# Mutating a minibinder against a Uup C-terminal domain-containing protein

The target is an ABC transporter Uup C-terminal domain-containing protein from metagenomes, possibly just one domain of it.

Target sequence: MEDLNELQKSIPSGGSATSTIADSQGVVSDNKLSYEAQKELNKKIKKMEKQVADCEKAIEELESAIAIVETKMGTVEGASDMSLYEQHQKLKMQLDRTVEEWEQSSIELDEIKTNG

Starting minibinder sequence: NPLPMSPLSRVAQARIDLYERELAEAERTGEASGREVRQLRVLLRANRSFLARYQAKREAAAQ

A model of the two together, with the target as the first chain:
């Protein structure tokens, strides 16, 4: 009674119509691999979307912090305060770095969505 | 009584202007790769979108 084994194998026979070749197993395996590959891609996309959003939030927070320092620098007491000037320069440099990170993350997100 | 342009809006606009010039140069010379051109378009879209969303937030907060 080995036709059952042959049934399993060839009735996959499946095989055959290539699209239906390993119908159950092929379809299941292809669906599982495709599903797992799509799941990993979506996870990577979500991670990059969060990084882009975190950069945008950090950029807005840095602008608010810079505005506070600039307001203090505009007072009589702040106009010659070197520590405010140094803080202002550090915040502007941090803003530049964060904008660069944001742009690099935006490029990477596009590449993942396009190439993945 | 429009809101004064914030420093961040000026930075984003300067980046838009830069990338528009770089894209125009790449199209004029034909020497940039397709990947480089695509990256410039991504950067333009990101800066334009961020600037628009940021300005909308500022206008909403000022009301």

Every structure and outcome here is computed rather than measured, so effects on binding are best read as plausible guesses.

## p.Arg45Gln

The first candidate carries p.Arg45Gln in the binder's second helix, and it ties with the starting design in silico. Arg45 forms a salt bridge with the target's Asp110, whereas the shorter, neutral glutamine finds no lasting partner. The bridge seems to contribute little, as is common when water can solvate both charges. The starting sequence remains the working design.

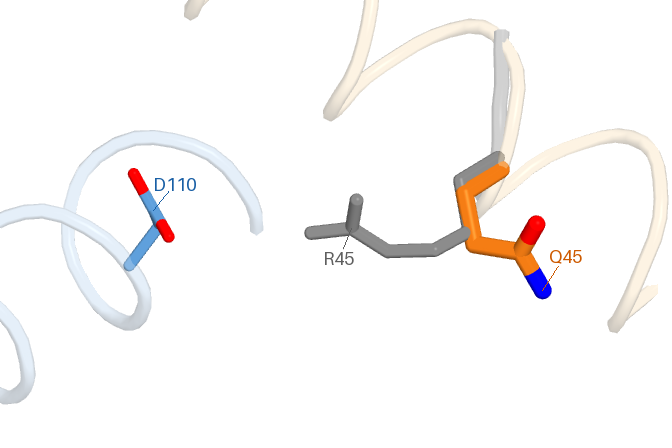
The p.Arg45Gln mutation beside target Asp110, with the old side chain in gray, the new one in orange and the target residue in blue. These views use one predicted model apiece and draw its polar contacts as dashes; the text goes by what most predictions agree on, which may be fewer bonds.

## p.Arg45Phe

An aromatic residue at the same position, p.Arg45Phe, also leaves predicted performance about level. The salt bridge to target Asp110 disappears again, and the ring does not settle against the target. With polar and hydrophobic replacements faring alike, position 45 looks peripheral. The working design keeps Arg45.

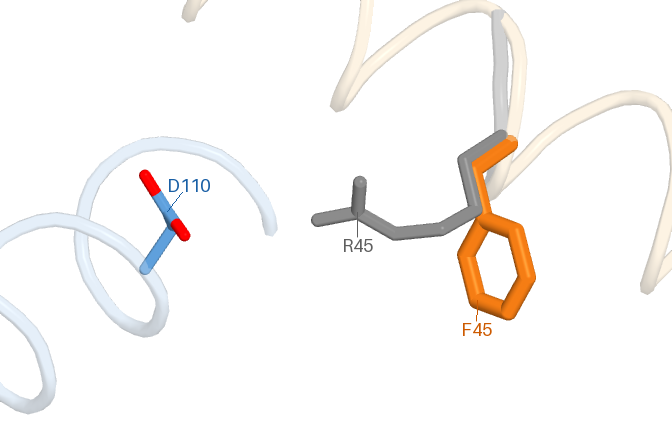
The p.Arg45Phe mutation, shown with target Asp110.

## p.Ala12Met

With p.Ala12Met in the binder's first helix, the candidate outperforms the working design in silico. Alanine makes no sustained contact, but methionine reaches the target's Trp102. Elsewhere, binder Leu8 gains contact with target Leu95, while binder Tyr54 loses contact with target Glu60.

A reasonable inference is that a long, flexible side chain occupies space near the tryptophan that a methyl group leaves empty, although the adjustment around Leu8 could also contribute. Met12 joins the working design.

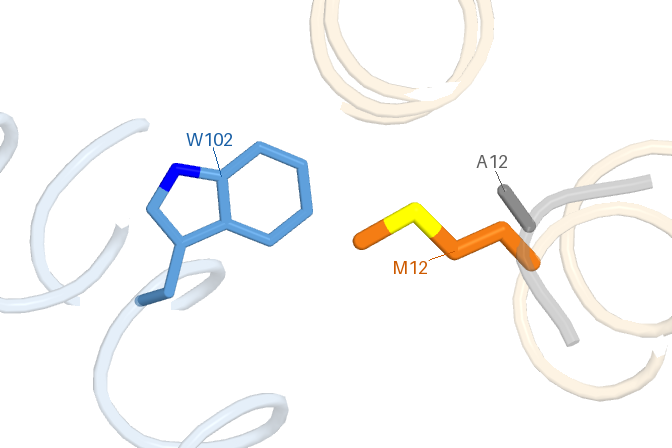
The p.Ala12Met mutation next to target Trp102.

## p.Asn47Leu

The second-helix mutation p.Asn47Leu matches the new working design in silico. Asn47 lies against target Trp102 and hydrogen-bonds to target Glu103. Leucine, similar in size but nonpolar, keeps only the tryptophan contact.

Binder Met12 now also meets target Ile59, binder Tyr54 shifts its packing from target Glu63 to Glu60, and binder Arg38 stops resting against target Thr114. These gains and losses may offset each other. Asn47 stays.

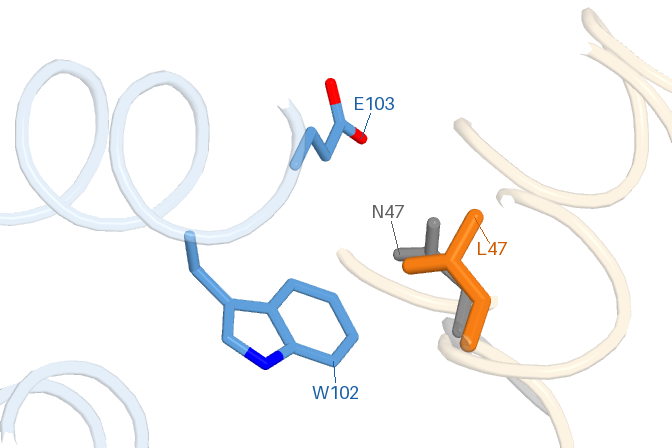
The p.Asn47Leu mutation with target Trp102 and Glu103.

## p.Pro7Tyr

At the start of the binder's first helix, p.Pro7Tyr gives a candidate that outperforms the working design in silico. Proline only grazes the target's Glu63, Ile66 and Glu70. Tyrosine nestles against target Ile66, Lys92 and Leu95 and hydrogen-bonds to Asp96.

This patch mixes nonpolar surface, including the carbon stem of a lysine, with a carboxylate. Tyrosine probably suits it by offering a ring to the former and a hydroxyl to the latter. The predicted gain comes even though binder Ser6 and Tyr54 lose their hydrogen bonds to target Glu63. The working design now carries Tyr7 along with Met12.

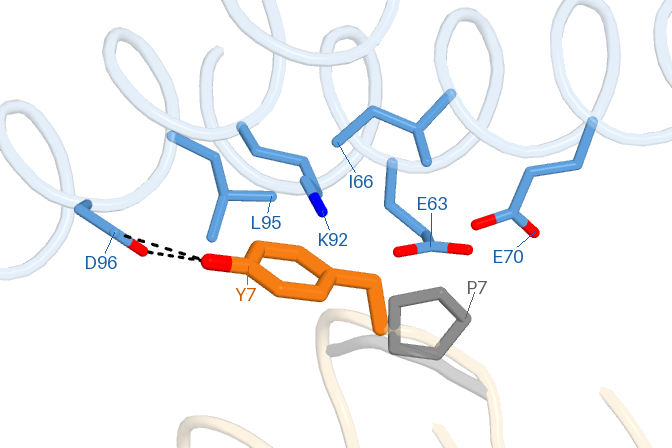
The p.Pro7Tyr mutation among target Glu63, Ile66, Glu70, Lys92, Leu95 and Asp96.

## p.Lys57Asn

Late in the binder's second helix, p.Lys57Asn makes no appreciable difference in silico. Lysine pairs with the target's Glu60, while asparagine, uncharged and shorter, holds no stable contact. This suggests that the salt bridge is dispensable, perhaps because fixing a flexible lysine costs about as much as the attraction returns. The mutation is not carried forward.

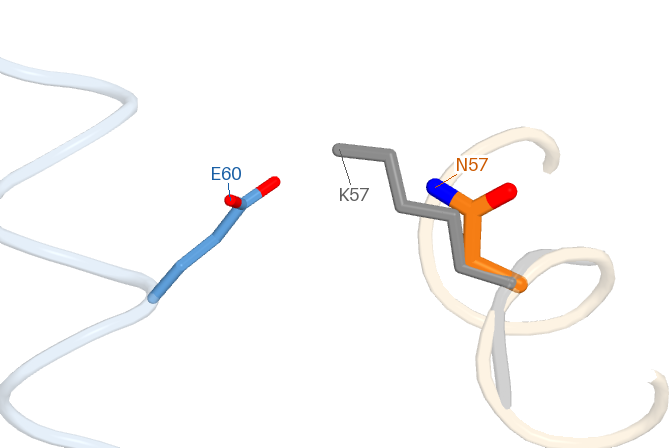
The p.Lys57Asn mutation near target Glu60.

## p.Met12Lys

Back in the first helix, p.Met12Lys performs on a par with the working design in silico. Where methionine rests against target Trp102, lysine only brushes that residue and Val99. Binder Val42 also loses contact with target Ile107.

Close packing against the tryptophan therefore may not be the whole reason methionine improves on alanine. Lysine also has a long, flexible carbon chain, which may be enough, at least with Tyr7 present. Met12 is retained.

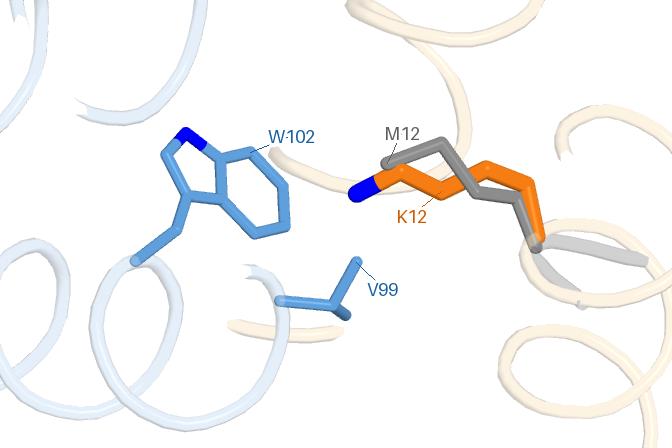
The p.Met12Lys mutation with target Val99 and Trp102.

## p.Ser6Thr

In the loop before the binder's first helix, p.Ser6Thr is neutral in silico. Serine makes only glancing contact with target Glu63. Threonine, with its extra methyl group, sits against that glutamate, and the backbone of binder Tyr7 gains a hydrogen bond to it. A closer fit in a model need not bring a better prediction, and Ser6 stays.

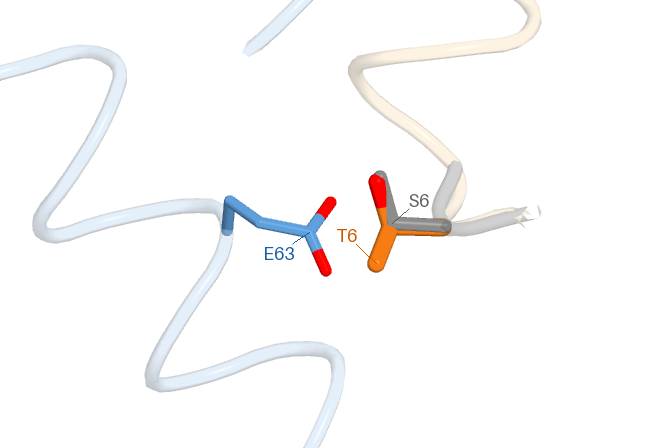
The p.Ser6Thr mutation beside target Glu63.

## p.Gln39His

The candidate with p.Gln39His, in the second helix, comes out even with the working design in silico. Both glutamine and histidine lean on target Ile107 and hydrogen-bond to target Glu111. The imidazole ring apparently stands in for the amide, offering a hydrogen-bond donor at a similar reach. The working design keeps Gln39.

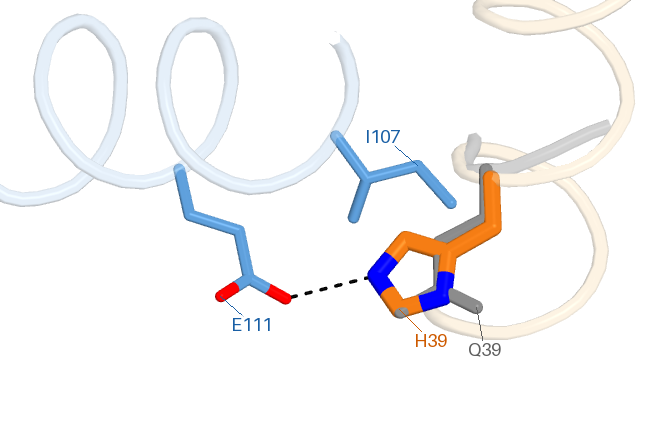
The p.Gln39His mutation with target Ile107 and Glu111.

## p.Leu43Ile

Exchanging isomers in the second helix, p.Leu43Ile, leaves the computed outcome essentially unchanged. Either side chain lies against target Glu103 and Ile107, so the site seems to tolerate both branching patterns.

The differences appear elsewhere. Binder Val11 meets target Leu95, binder Arg15 loses its salt bridge to target Glu100 and its packing against Glu103, and binder Arg38 no longer leans on target Thr114. Leu43 remains.

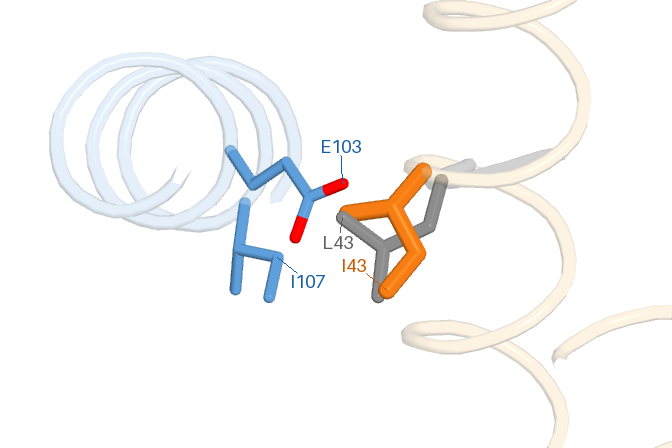
The p.Leu43Ile mutation alongside target Glu103 and Ile107.

## p.Arg35Gln

Early in the binder's second helix, p.Arg35Gln neither outperforms nor underperforms the working design in silico. Arginine's salt bridge with target Glu111 becomes a hydrogen bond from glutamine. A neutral donor appears to serve as well as a positive charge here. Arg35 is kept.

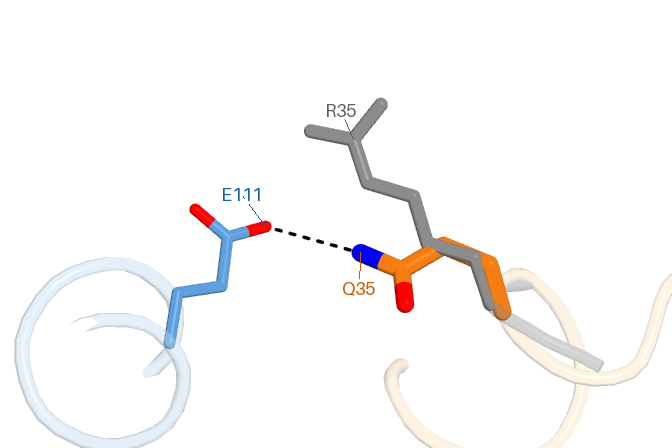
The p.Arg35Gln mutation next to target Glu111.

## p.Ala52Arg

Predicted performance holds steady with p.Ala52Arg in the second helix. Neither alanine nor the much longer arginine engages the target, although binder Tyr7 picks up packing against target Asp96. The binding site is rich in acidic residues, but an added positive charge without a partner seems to offer little. The working design retains Ala52.

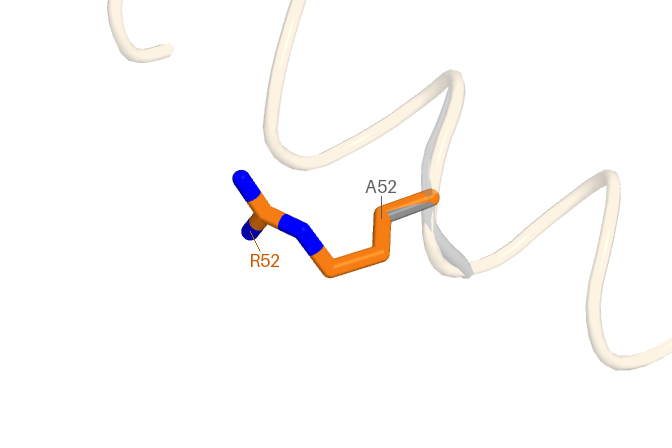
The p.Ala52Arg mutation, with no target residue near enough to draw.

## p.Lys57Val

The p.Lys57Val candidate, altered late in the second helix, ties with the working design in silico. Valine gives up the salt bridge to target Glu60 and forms no lasting contact of its own, while binder Tyr54 regains its hydrogen bond to target Glu63. Together with the asparagine result, this argues that the charge at position 57 is optional. Lys57 stays.

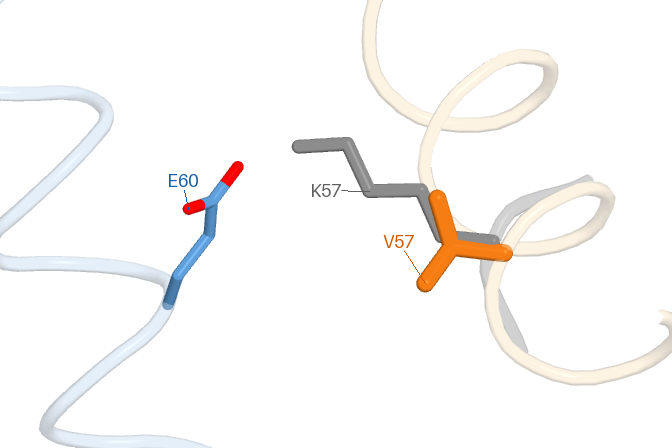
The p.Lys57Val mutation, shown with target Glu60.

## p.Tyr19Lys

In the binder's first helix, p.Tyr19Lys fares about as well in silico as the working design. Tyrosine both touches and hydrogen-bonds to target Glu103, and lysine replaces this with a salt bridge.

Meanwhile, the backbone of binder Tyr7 hydrogen-bonds to target Glu63 and binder Val11 reaches target Leu95, but binder Arg15 loses its bridge to target Glu100. Either way of engaging Glu103 seems acceptable. Tyr19 is retained.

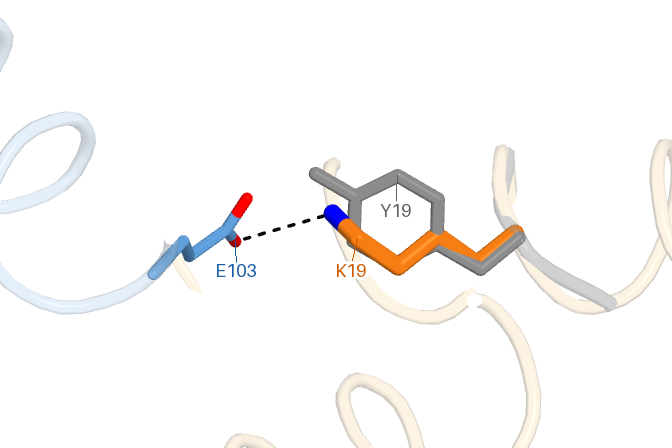
The p.Tyr19Lys mutation beside target Glu103.

## p.Ala46Val

Midway along the second helix, p.Ala46Val yields no clear change in silico. Alanine already sits against target Trp102, and valine keeps that contact while extending to target Ser106. There appears to be room for the larger residue, though valine's lower helix propensity might cancel any benefit. The working design keeps Ala46.

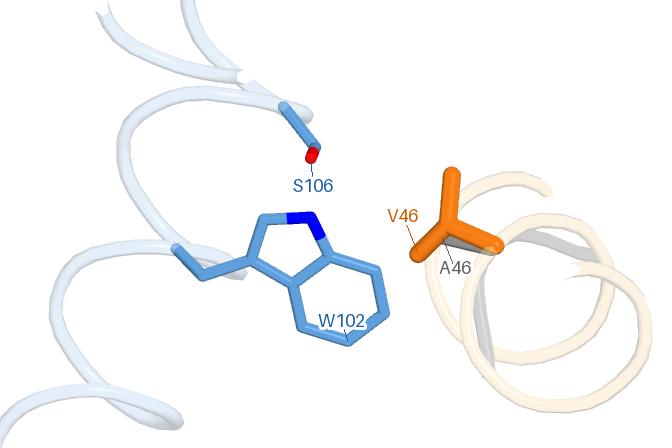
The p.Ala46Val mutation with target Trp102 and Ser106.

## p.Phe50Tyr

Adding a hydroxyl through p.Phe50Tyr, in the second helix, leaves the candidate level with the working design in silico. Phenylalanine contacts target Glu56, Ile59, Glu60 and Trp102, and tyrosine keeps all but Glu60.

Binder Tyr7 gains packing against target Asp96, while target Glu63 acquires a hydrogen bond from binder Tyr54 and loses the one from the binder's Leu8 backbone. The shared aromatic ring probably does the useful work. Phe50 remains.

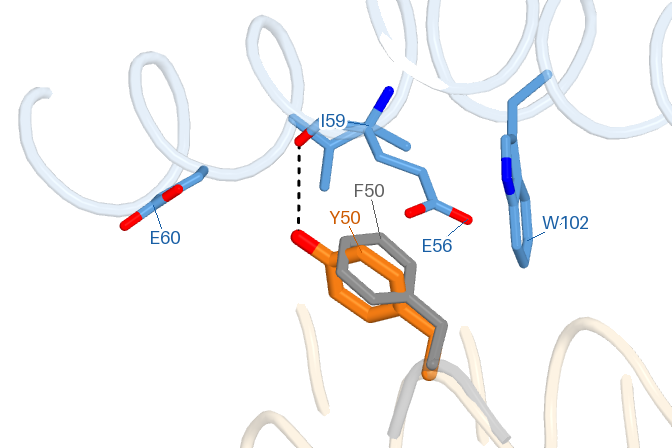
The p.Phe50Tyr mutation among target Glu56, Ile59, Glu60 and Trp102.

## p.Val42Lys

With p.Val42Lys in the second helix, the computed result is much the same as for the working design. Valine fits against target Ser106, Ile107 and Asp110. Lysine keeps the serine and aspartate contacts but loses the isoleucine. It forms no salt bridge with Asp110, a reminder that neighboring opposite charges do not automatically pair. Val42 stays.

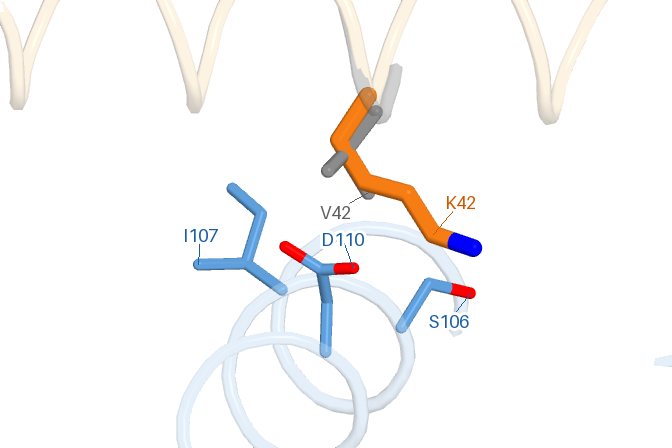
The p.Val42Lys mutation with target Ser106, Ile107 and Asp110.

## p.Ser6Asn

The loop mutation p.Ser6Asn matches the working design in silico. Unlike serine, which only skims target Glu63, asparagine rests against it and forms a hydrogen bond. The backbone of binder Tyr7 also bonds to that glutamate, and binder Met12 reaches target Val99.

In exchange, binder Leu8 leaves target Leu95, binder Arg15 loses its bridge to target Glu100, and binder Tyr54 moves from target Glu63 to Glu60. As with threonine, extra contact from this loop brings no predicted advantage, so Ser6 is kept.

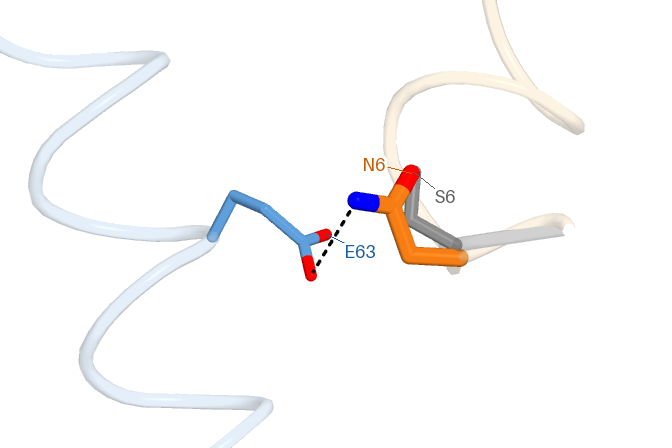
The p.Ser6Asn mutation next to target Glu63.

## p.Arg53Tyr

In the binder's second helix, p.Arg53Tyr produces a draw with the working design in silico. Arginine forms a salt bridge with target Glu56. Tyrosine instead lies against Glu60, a turn further along the target helix, and hydrogen-bonds to it. One polar interaction plausibly compensates for the other, and the mutation is not adopted.

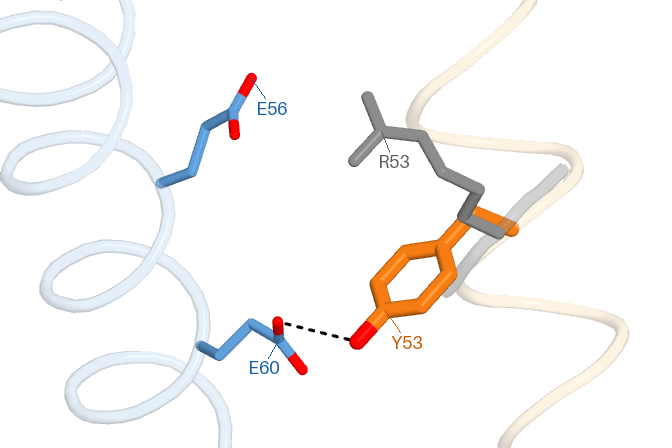
The p.Arg53Tyr mutation with target Glu56 and Glu60.

## The final design: p.Pro7Tyr with p.Ala12Met

The best design overall combines p.Ala12Met and p.Pro7Tyr. It outperforms the starting design in silico by a wide margin, and its interface is predicted with confidence.

Final minibinder sequence: NPLPMSYLSRVMQARIDLYERELAEAERTGEASGREVRQLRVLLRANRSFLARYQAKREAAAQ

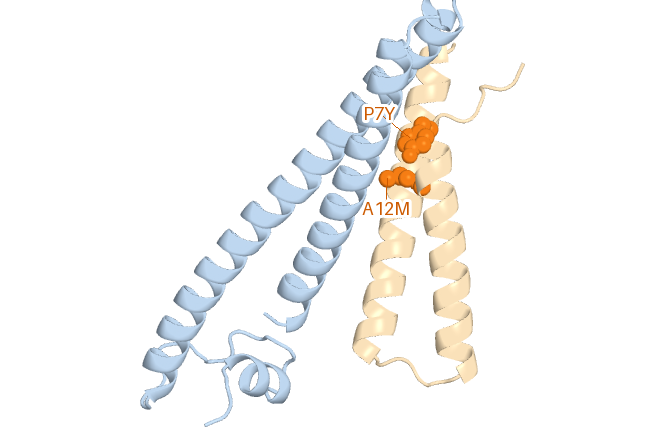
The final complex, with the target in pale blue, the binder in pale orange and the mutated side chains, Tyr7 and Met12, as orange spheres.

## What this target wants from a binder

The predictions favor a binder that covers the nonpolar patches on the target's otherwise acidic helices. Both gains come from first-helix positions that initially make little or no contact. At binder position 7, they favor tyrosine, which lies against target Ile66, Lys92 and Leu95 and hydrogen-bonds to Asp96. At position 12, they favor a long side chain near target Trp102, with methionine improving on alanine and lysine doing about as well as methionine.

The rest of the modelled core places binder Leu8 against target Ile59, Glu63 and Leu95, binder Ala46, Asn47 and Phe50 around target Trp102, and binder Val42 and Leu43 against target Ile107. Either aromatic residue tried suits position 50, either aliphatic isomer suits 43, and alanine or valine suits 46. Position 47 also accepts leucine, and 42 accepts lysine.

Around this core, the modelled interface pairs the target's acids with hydrogen-bond donors or positive charges. Binder Arg15 and Tyr19 engage target Glu103, binder Arg35 and Gln39 engage target Glu111, and binder Arg38 engages target Asp110. Binder Leu8, Arg15 and Arg38 are never mutated, so their importance is inferred from contacts alone.

No candidate clearly underperforms in silico, so the main thing to avoid is a return to proline at position 7 or alanine at 12. The predictions also give no reward for enlarging loop residue 6 or adding an unpartnered charge at 52. The salt bridges from binder positions 35, 45, 53 and 57 can each be given up singly, though removing them together is untested. Overall, the predictions favor extending side chains toward uncovered nonpolar surface over reworking contacts that already exist.